A phenylalanine in a loop is the landmark of this site on a TfoX N-terminal domain-containing protein from Pseudomonadota. Nearby strands present hydrophobic side chains interspersed with charged and polar ones, and a helical minibinder of 70 residues lies across them.

Target sequence: MAFVRGLHVRAMFGGYSVYQDDHIFAIIVKDALYLKSDAVVQCDFDEKCLQPFTYVAQGKSVTMQYFEAPPEVFEEPDSMRTWVEKALGASIRQSSHSPNKALKRDAAKSRRAP

Starting binder: QSVLERLARLGSKEDRLRAYRRYVRRHVPDPELRREAENFSDFAADQNDAEGIRIMLSGVVREIERRLRQ

Co-folded model of the target and the binder:
Amino acid sequence: MAFVRGLHVRAMFGGYSVYQDDHIFAIIVKDALYLKSDAVVQCDFDEKCLQPFTYVAQGKSVTMQYFEAPPEVFEEPDSMRTWVEKALGASIRQSSHSPNKALKRDAAKSRRAP
Amino acid sequence: QSVLERLARLGSKEDRLRAYRRYVRRHVPDPELRREAENFSDFAADQNDAEGIRIMLSGVVREIERRLRQ
């Protein structure tokens, strides 16, 4: 993922979370990579029958909007780029549909315009 | 009153995250474990389902307490 600016990884209970700046777009759990999805890209995950990440506690399960990365991303750099770009798009769109976060970031940057 | 009971009674995502983060700050002294617990709440905040957030945060509190008994 060297092509992602502002990329950083945070350790968390159960695995790792992957960010571009303030946008989480992937998680790594038990050495499996899961990529963020949304209504725009969900069909691409469905077409490959990629399954969602499910957190289980207390006999209950929570399905997250993070889906298995297709295995070709680990063998083909162009595939990794394509699927990471889908996940980043989903994460950024979610922030844009949360006006306070997206507007706050844009407004702060505009105030500091060079 | 335990943070697990507070998480069960709180009705909003923001209130649950706040209670969890306060619990971590007050009860997890190890800096590495504390950072991992805080990072988990940032991931959990991405969940839109308030029930889902409750389940996730409660699960981590139980895991933290299990480790602290070691």
């Amino acid at each position: 993922m060297a092509f992602v600016r502002g990329l950083h990884v945070r350790a968390m209970f159960g695995g790792y979370s992957v960010y571009q700046d303030d946008h989480i777009f992937a998680i790594i759990v038990k050495d499996a990579l899961y990529l963020k999805s949304d209504a725009v890209v969900q069909c691409d995950f469905d077409e490959k029958c990629l399954q969602p990440f499910t957190y289980v506690a207390q006999g209950k399960s929570v399905t997250m909007q993070y889906f298995e990365a297709p295995p070709e991303v680990f063998e083909e750099p162009d595939s990794m780029r394509t699927w990471v770009e889908k996940a980043l798009g989903a994460s950024i769109r979610q922030s844009s549909h949360s006006p306070n976060k997206a507007l706050k970031r844009d407004a702060a940057k505009s105030r500091r315009a060079p | 009153q335990s943070v697990l009971e507070r998480l069960a009674r709180l009705g909003s995502k923001e209130d649950r995250l706040r209670a969890y983060r306060r619990y971590v700050r007050r009860h997890v002294p190890d800096p590495e474990l504390r950072r991992e617990a805080e990072n988990f709440s940032d991931f959990a905040a991405d969940q839109n389902d308030a029930e889902g957030i409750r389940i996730m945060l409660s699960g981590v509190v139980r895991e933290i307490e299990r480790r602290l008994r070691q």

The binder's third and fourth helices surround that landmark, target Phe13, while binder Phe43 sits among target Met12, Ile24, Ile27, Met64 and Tyr66. Every structure and effect on binding described here is computed from a model's assessment of the interface, not measured.

## Trial 1

The swap E36I leaves predicted binding essentially unchanged. Isoleucine keeps the glutamate's contacts with target Ala11 and Met12 and also reaches Phe13, to no evident benefit. The starting binder remains the working design, the one against which each trial is judged.

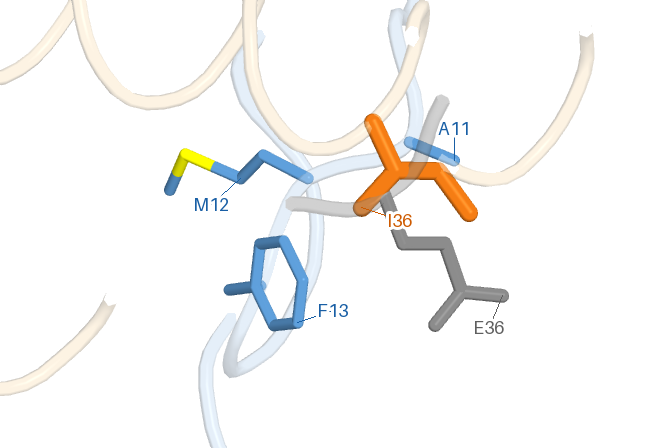
E36I, with the old side chain gray, the new one orange, and target Ala11, Met12 and Phe13 blue. The close-ups each come from a single predicted structure, whose polar contacts are dashed; the text counts only contacts that most of the models share.

## Trial 2

N39D scores below the working design. In helix 3, binder Asn39 touches target Arg10 and Met12 and hydrogen-bonds to the Ala11 backbone. Aspartate, which lacks the amide's hydrogen-bond donor, loses the Ala11 and Met12 contacts. Its new salt bridge to Arg10 merely replaces one from binder Asp42.

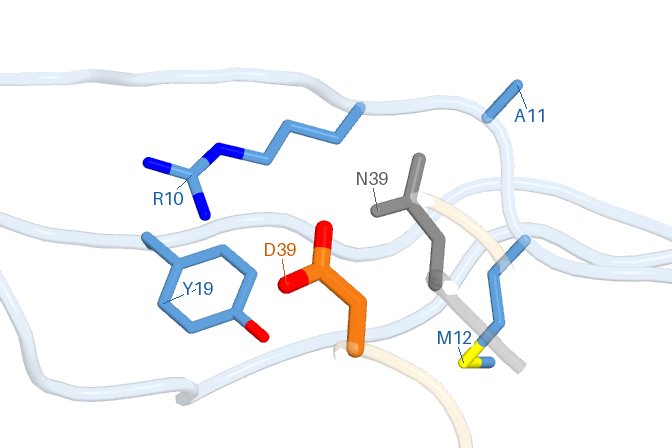
N39D beside target Arg10, Ala11 and Met12.

## Trial 3

Together, N39D, Q47D, S58N and R62S are computed to be unfavorable. Binder Asp39 repeats its earlier losses, and loop residue 47 shifts from target Met64 to Gln65. Binder Ser62 loses the arginine's hydrogen bond to target Gln58, which position 58 still only grazes.

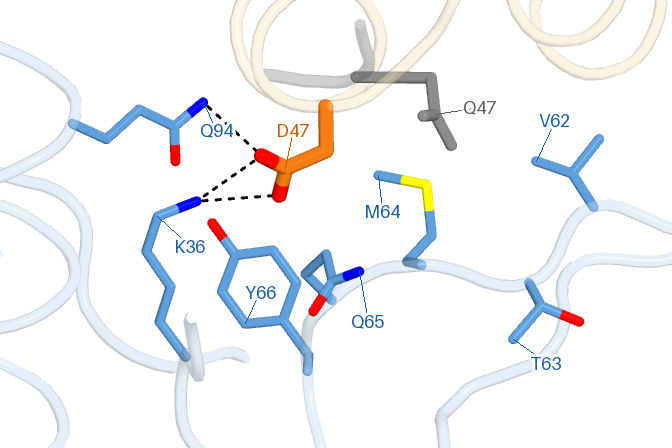
Q47D near target Val62, Met64 and Gln65.

## Trial 4

N39F, F43M, R62S and I64V give a poorer predicted binder. Binder Phe39 reaches target Tyr19 but forfeits the Ala11 hydrogen bond. Binder Met43 retains only target Met12 and Ile27, suggesting that it fills the hydrophobic patch less fully than a ring. The serine leaves target Gln58, while the valine still meets Phe13.

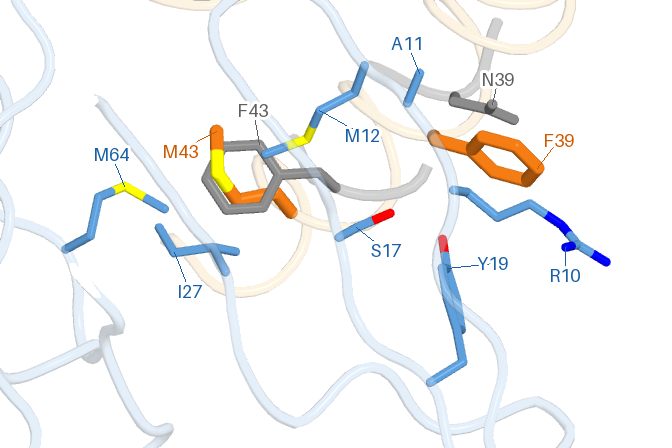
F43M and N39F with target Arg10, Met12, Tyr19 and Ile27.

## Trial 5

The predicted effect of F43M, M56F and I64F is strongly negative. The original residues cover the target's Ile27 patch, Tyr55 and Phe13, respectively. Removing one ring and adding two elsewhere may spoil the fit, but the variant cannot be placed reliably enough to tell.

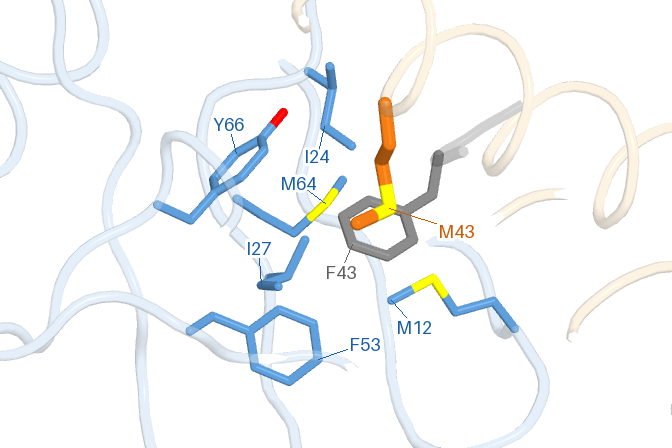
F43M among target Met12, Ile27, Met64 and Tyr66.

## Trial 6

With F43Y, M56H, R62D and E63D, the binder scores far below the working design. Its placement is uncertain. Binder Phe43 and Met56 both lie against target Met64 in hydrophobic surroundings, where polar groups may be costly. The short aspartates may also fail to reach target Gln58 and Phe13.

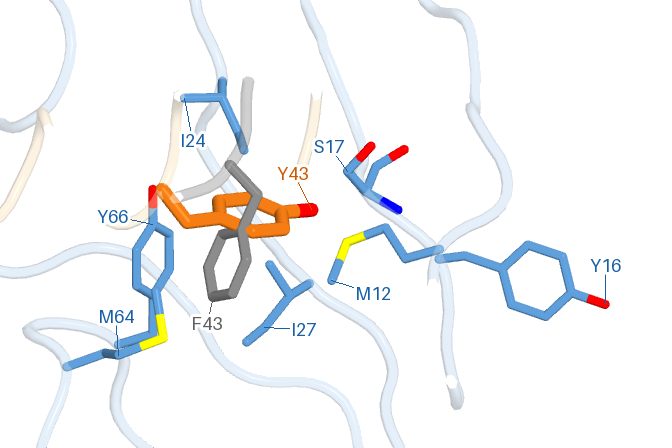
F43Y among target Met12, Ile24, Ile27 and Met64.

## Trial 7

R67L is computed to be neutral and is not kept. Both side chains rest against target Phe13 from helix 4, so this contact apparently does not need the arginine's charge.

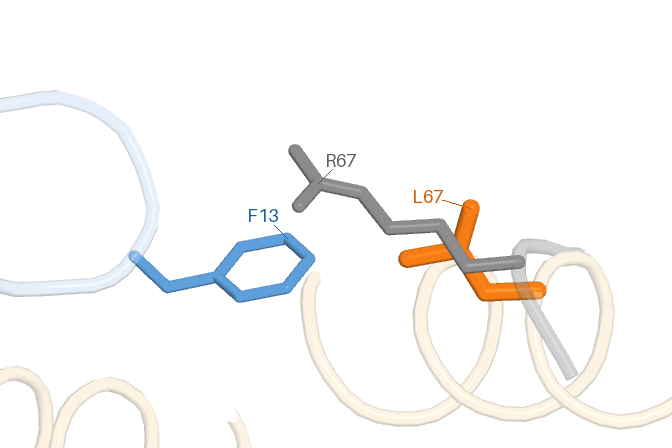
R67L beside target Phe13.

## Trial 8

N39I, D42I, M56V and E63Y are predicted to diminish binding sharply. No dependable arrangement emerges, although isoleucine side chains could supply neither the hydrogen bond to target Ala11 nor the salt bridge to Arg10. The other swaps alter residues that faced target Tyr55 and Phe13, so the cause stays unresolved.

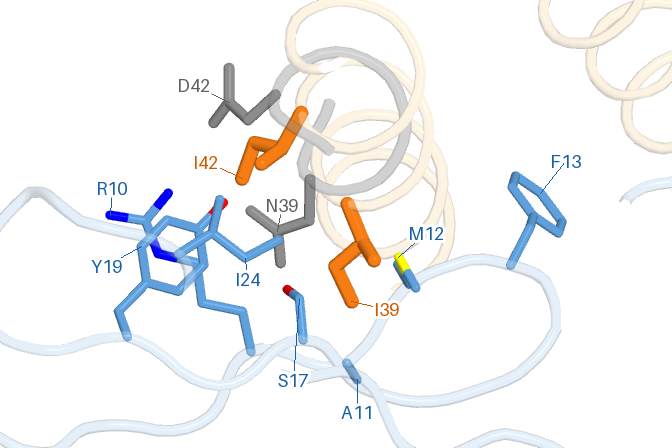
N39I and D42I, superimposed on the working design's pose, near target Arg10, Ala11 and Met12.

## Trial 9

Combining E36D, F40Y and M56V has a negative predicted effect. Binder Asp36 keeps its neighbors, but Tyr40 loses contact with target Tyr55. The shorter Val56 no longer reaches target Met64, and its backbone hydrogen bond to Tyr55 disappears. Looser packing over these strands is a plausible cause.

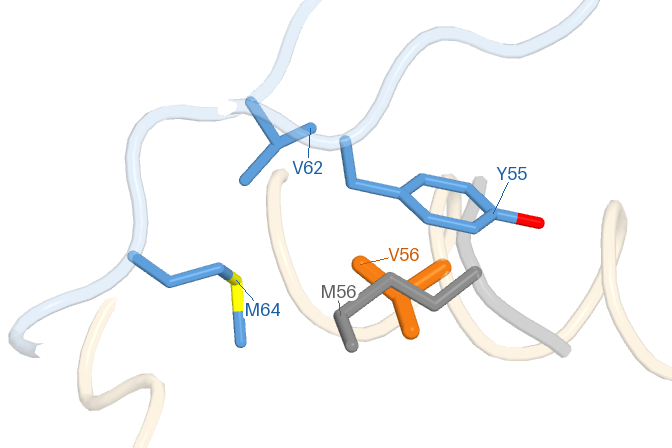
M56V with target Tyr55, Val62 and Met64.

## Trial 10

The variant carrying F43L, Q47E, I55M and M56V scores below the working design. Each replaced residue touched target Val62 or Met64, so the swaps may disturb one continuous surface. The new contacts are too uncertain to interpret.

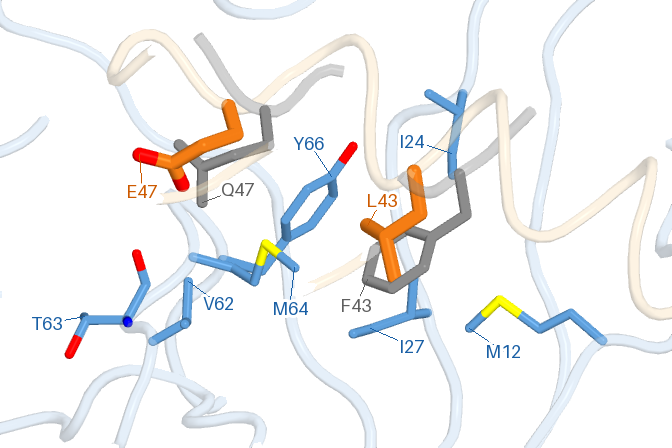
F43L and Q47E near target Ile27, Val62, Met64 and Tyr66.

## Trial 11

N39F, F43L, M56A and R62E are computed to be unfavorable. The model cannot settle on a placement. Chemically, the swaps remove the side chains that hydrogen-bond to target Ala11 and Gln58 and shrink two that cover Met64, any of which could matter.

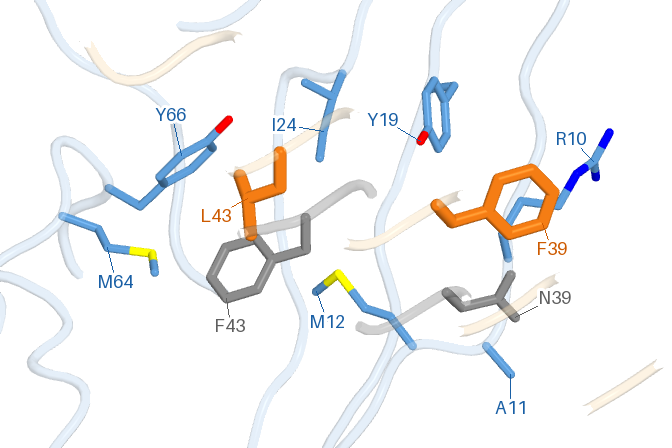
F43L and N39F near target Arg10, Ala11, Met12 and Met64.

## Trial 12

D42Y is predicted to boost binding and enters the working design. The tyrosine gives up the salt bridge to target Arg10 and only brushes Arg10 and Tyr19, so its own contacts do not explain the gain. A small adjustment elsewhere may: binder Asp46 now rests on target Tyr66, binder Gln47 reaches target Val62, and binder Glu51 pairs with target Lys60.

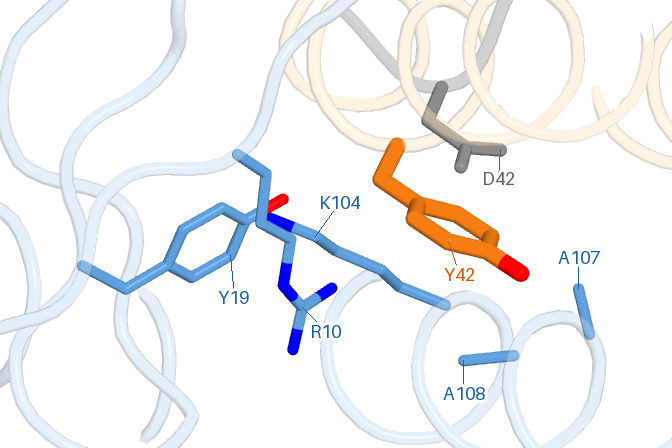
D42Y near target Arg10, Tyr19 and Ala108.

## Trial 13

K13S, Q47S and I55W make a poorer predicted binder than the new working design. Binder Ser47 loses the glutamine's contact with target Val62 and its hydrogen bond to the Thr63 backbone. Binder Trp55 also leaves Val62, gaining Gln58 instead. Uncovering that valine may be the cost, while binder position 13 has no lasting target contact either way.

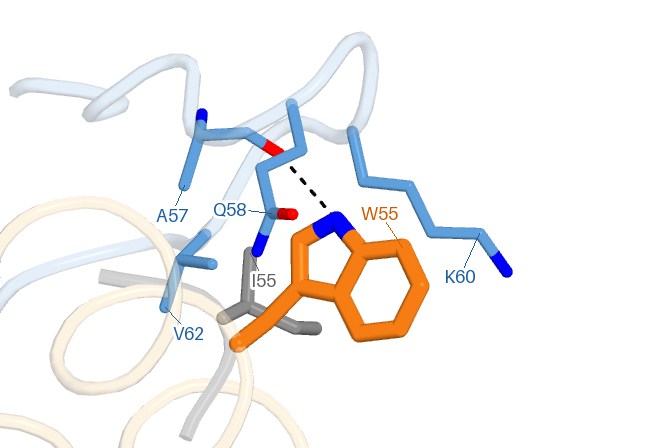
I55W beside target Gln58, Lys60 and Val62.

## Trial 14

L33M, E36Q, S41E and N48P together score above the working design, and all are carried forward. Binder Met33 stays against target Phe13, while Gln36 trades a backbone hydrogen bond to that residue for packing. Binder Glu41 and Pro48 make no persistent target contact.

Elsewhere, binder Ala37 meets target Phe13, and binder Tyr42 settles against target Tyr19 and hydrogen-bonds to the Asp22 backbone. Helix 3 may be better seated, but no single swap can be credited.

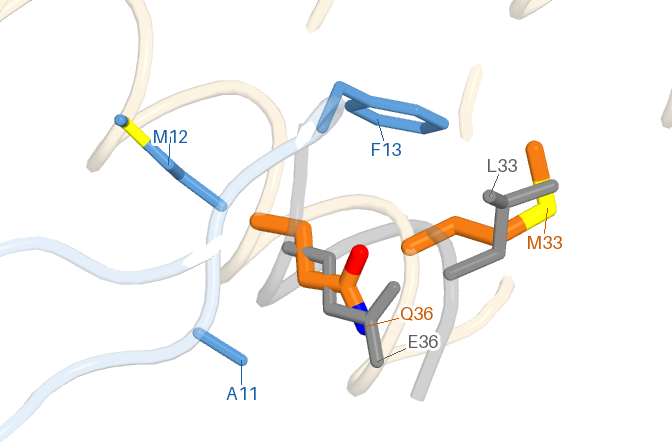
E36Q and L33M around target Ala11, Met12 and Phe13.

## Trial 15

The predicted effect of N39H, Y42D and Q47A is positive, and this variant becomes the working design. Binder His39 preserves the asparagine's contacts, including the hydrogen bond to target Ala11. The restored Asp42 now hydrogen-bonds to target Tyr19 and forms a salt bridge with Lys109, rather than its original partner Arg10.

Binder Ala47 keeps only target Met64, but neighboring Pro48 takes over Val62. These gains may outweigh the loss of backbone hydrogen bonds to target Tyr55 and Thr63.

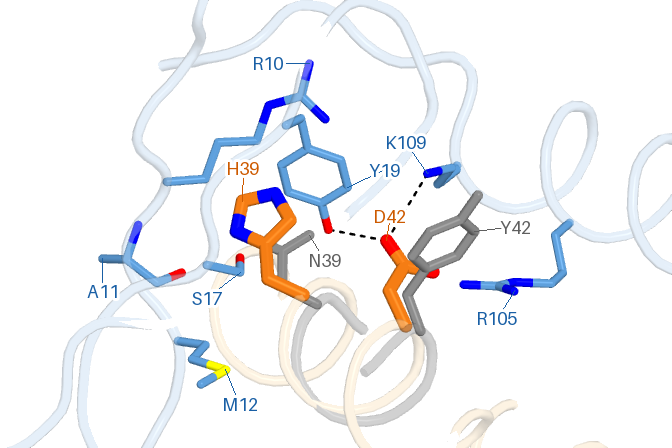
Y42D and N39H with target Arg10, Ala11, Tyr19 and Lys109.

## Trial 16

Q36G, H39N, F43L and R62E are predicted to diminish binding greatly. Binder Gly36 has no side chain to lay along target Ala11, Met12 and Phe13, and glycine may also destabilize the helix. Binder Glu62 scarcely reaches target Gln58. Binder Asn39 keeps the histidine's contacts, and Leu43 stays in the hydrophobic patch, exchanging target Phe53 for Ile24. The glycine is a reasonable suspect, though it is not tested alone.

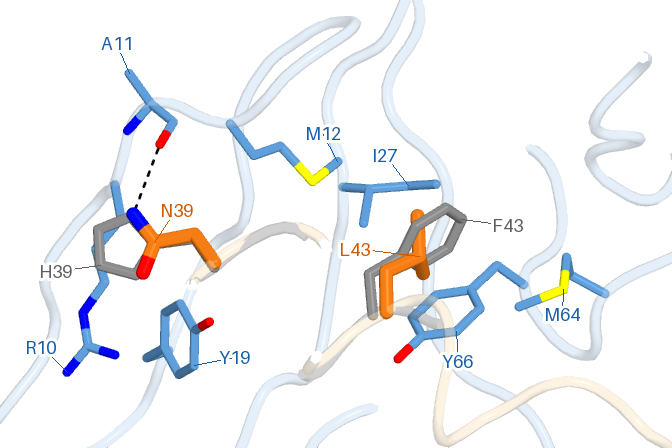
F43L and H39N among target Ala11, Met12, Ile27 and Met64.

## What the target wants

The best design comes from trial 15 and scores far above the start. It carries L33M, E36Q, N39H, S41E, Q47A and N48P, with position 42 back at aspartate.

Final binder: QSVLERLARLGSKEDRLRAYRRYVRRHVPDPEMRRQAEHFEDFAADAPDAEGIRIMLSGVVREIERRLRQ

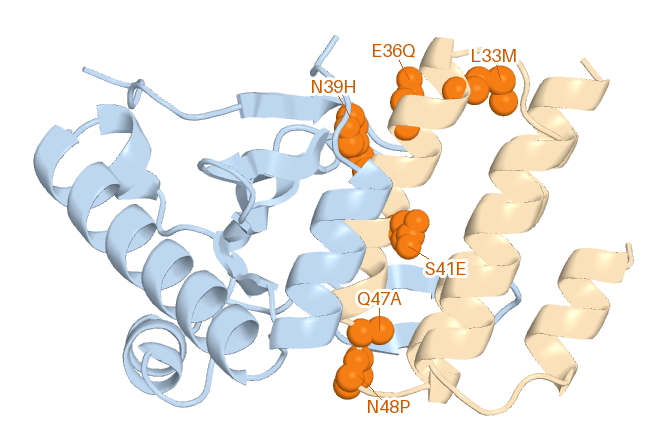
The final complex, with the target pale blue, the binder pale orange and side chains that differ from the start as orange spheres.

The predictions favor enclosing target Phe13, here with binder Met33, Gln36, Ala37, Phe40, Val60, Ile64 and Arg67. Making position 36 or 67 hydrophobic brings no clear gain. Over the target's strands, they favor binder Phe40, Phe43, Ile55 and Met56, with a loop residue covering target Val62. Every variant altering Phe43 or Met56 is a poorer predicted binder, although each contains other swaps too.

Among polar positions, the predictions favor histidine or asparagine at binder position 39 to hydrogen-bond with the target Ala11 backbone. Position 42 accepts aspartate or tyrosine, depending on context. Binder Asp46, never varied, engages target Lys36, Tyr66 and Gln94. The changes to avoid, on these predictions, are aspartate at 39 and, less certainly, hydrophobic residues at 39, smaller or more polar side chains at 43 and 56, glycine at 36, and serine or acidic residues in place of Arg62.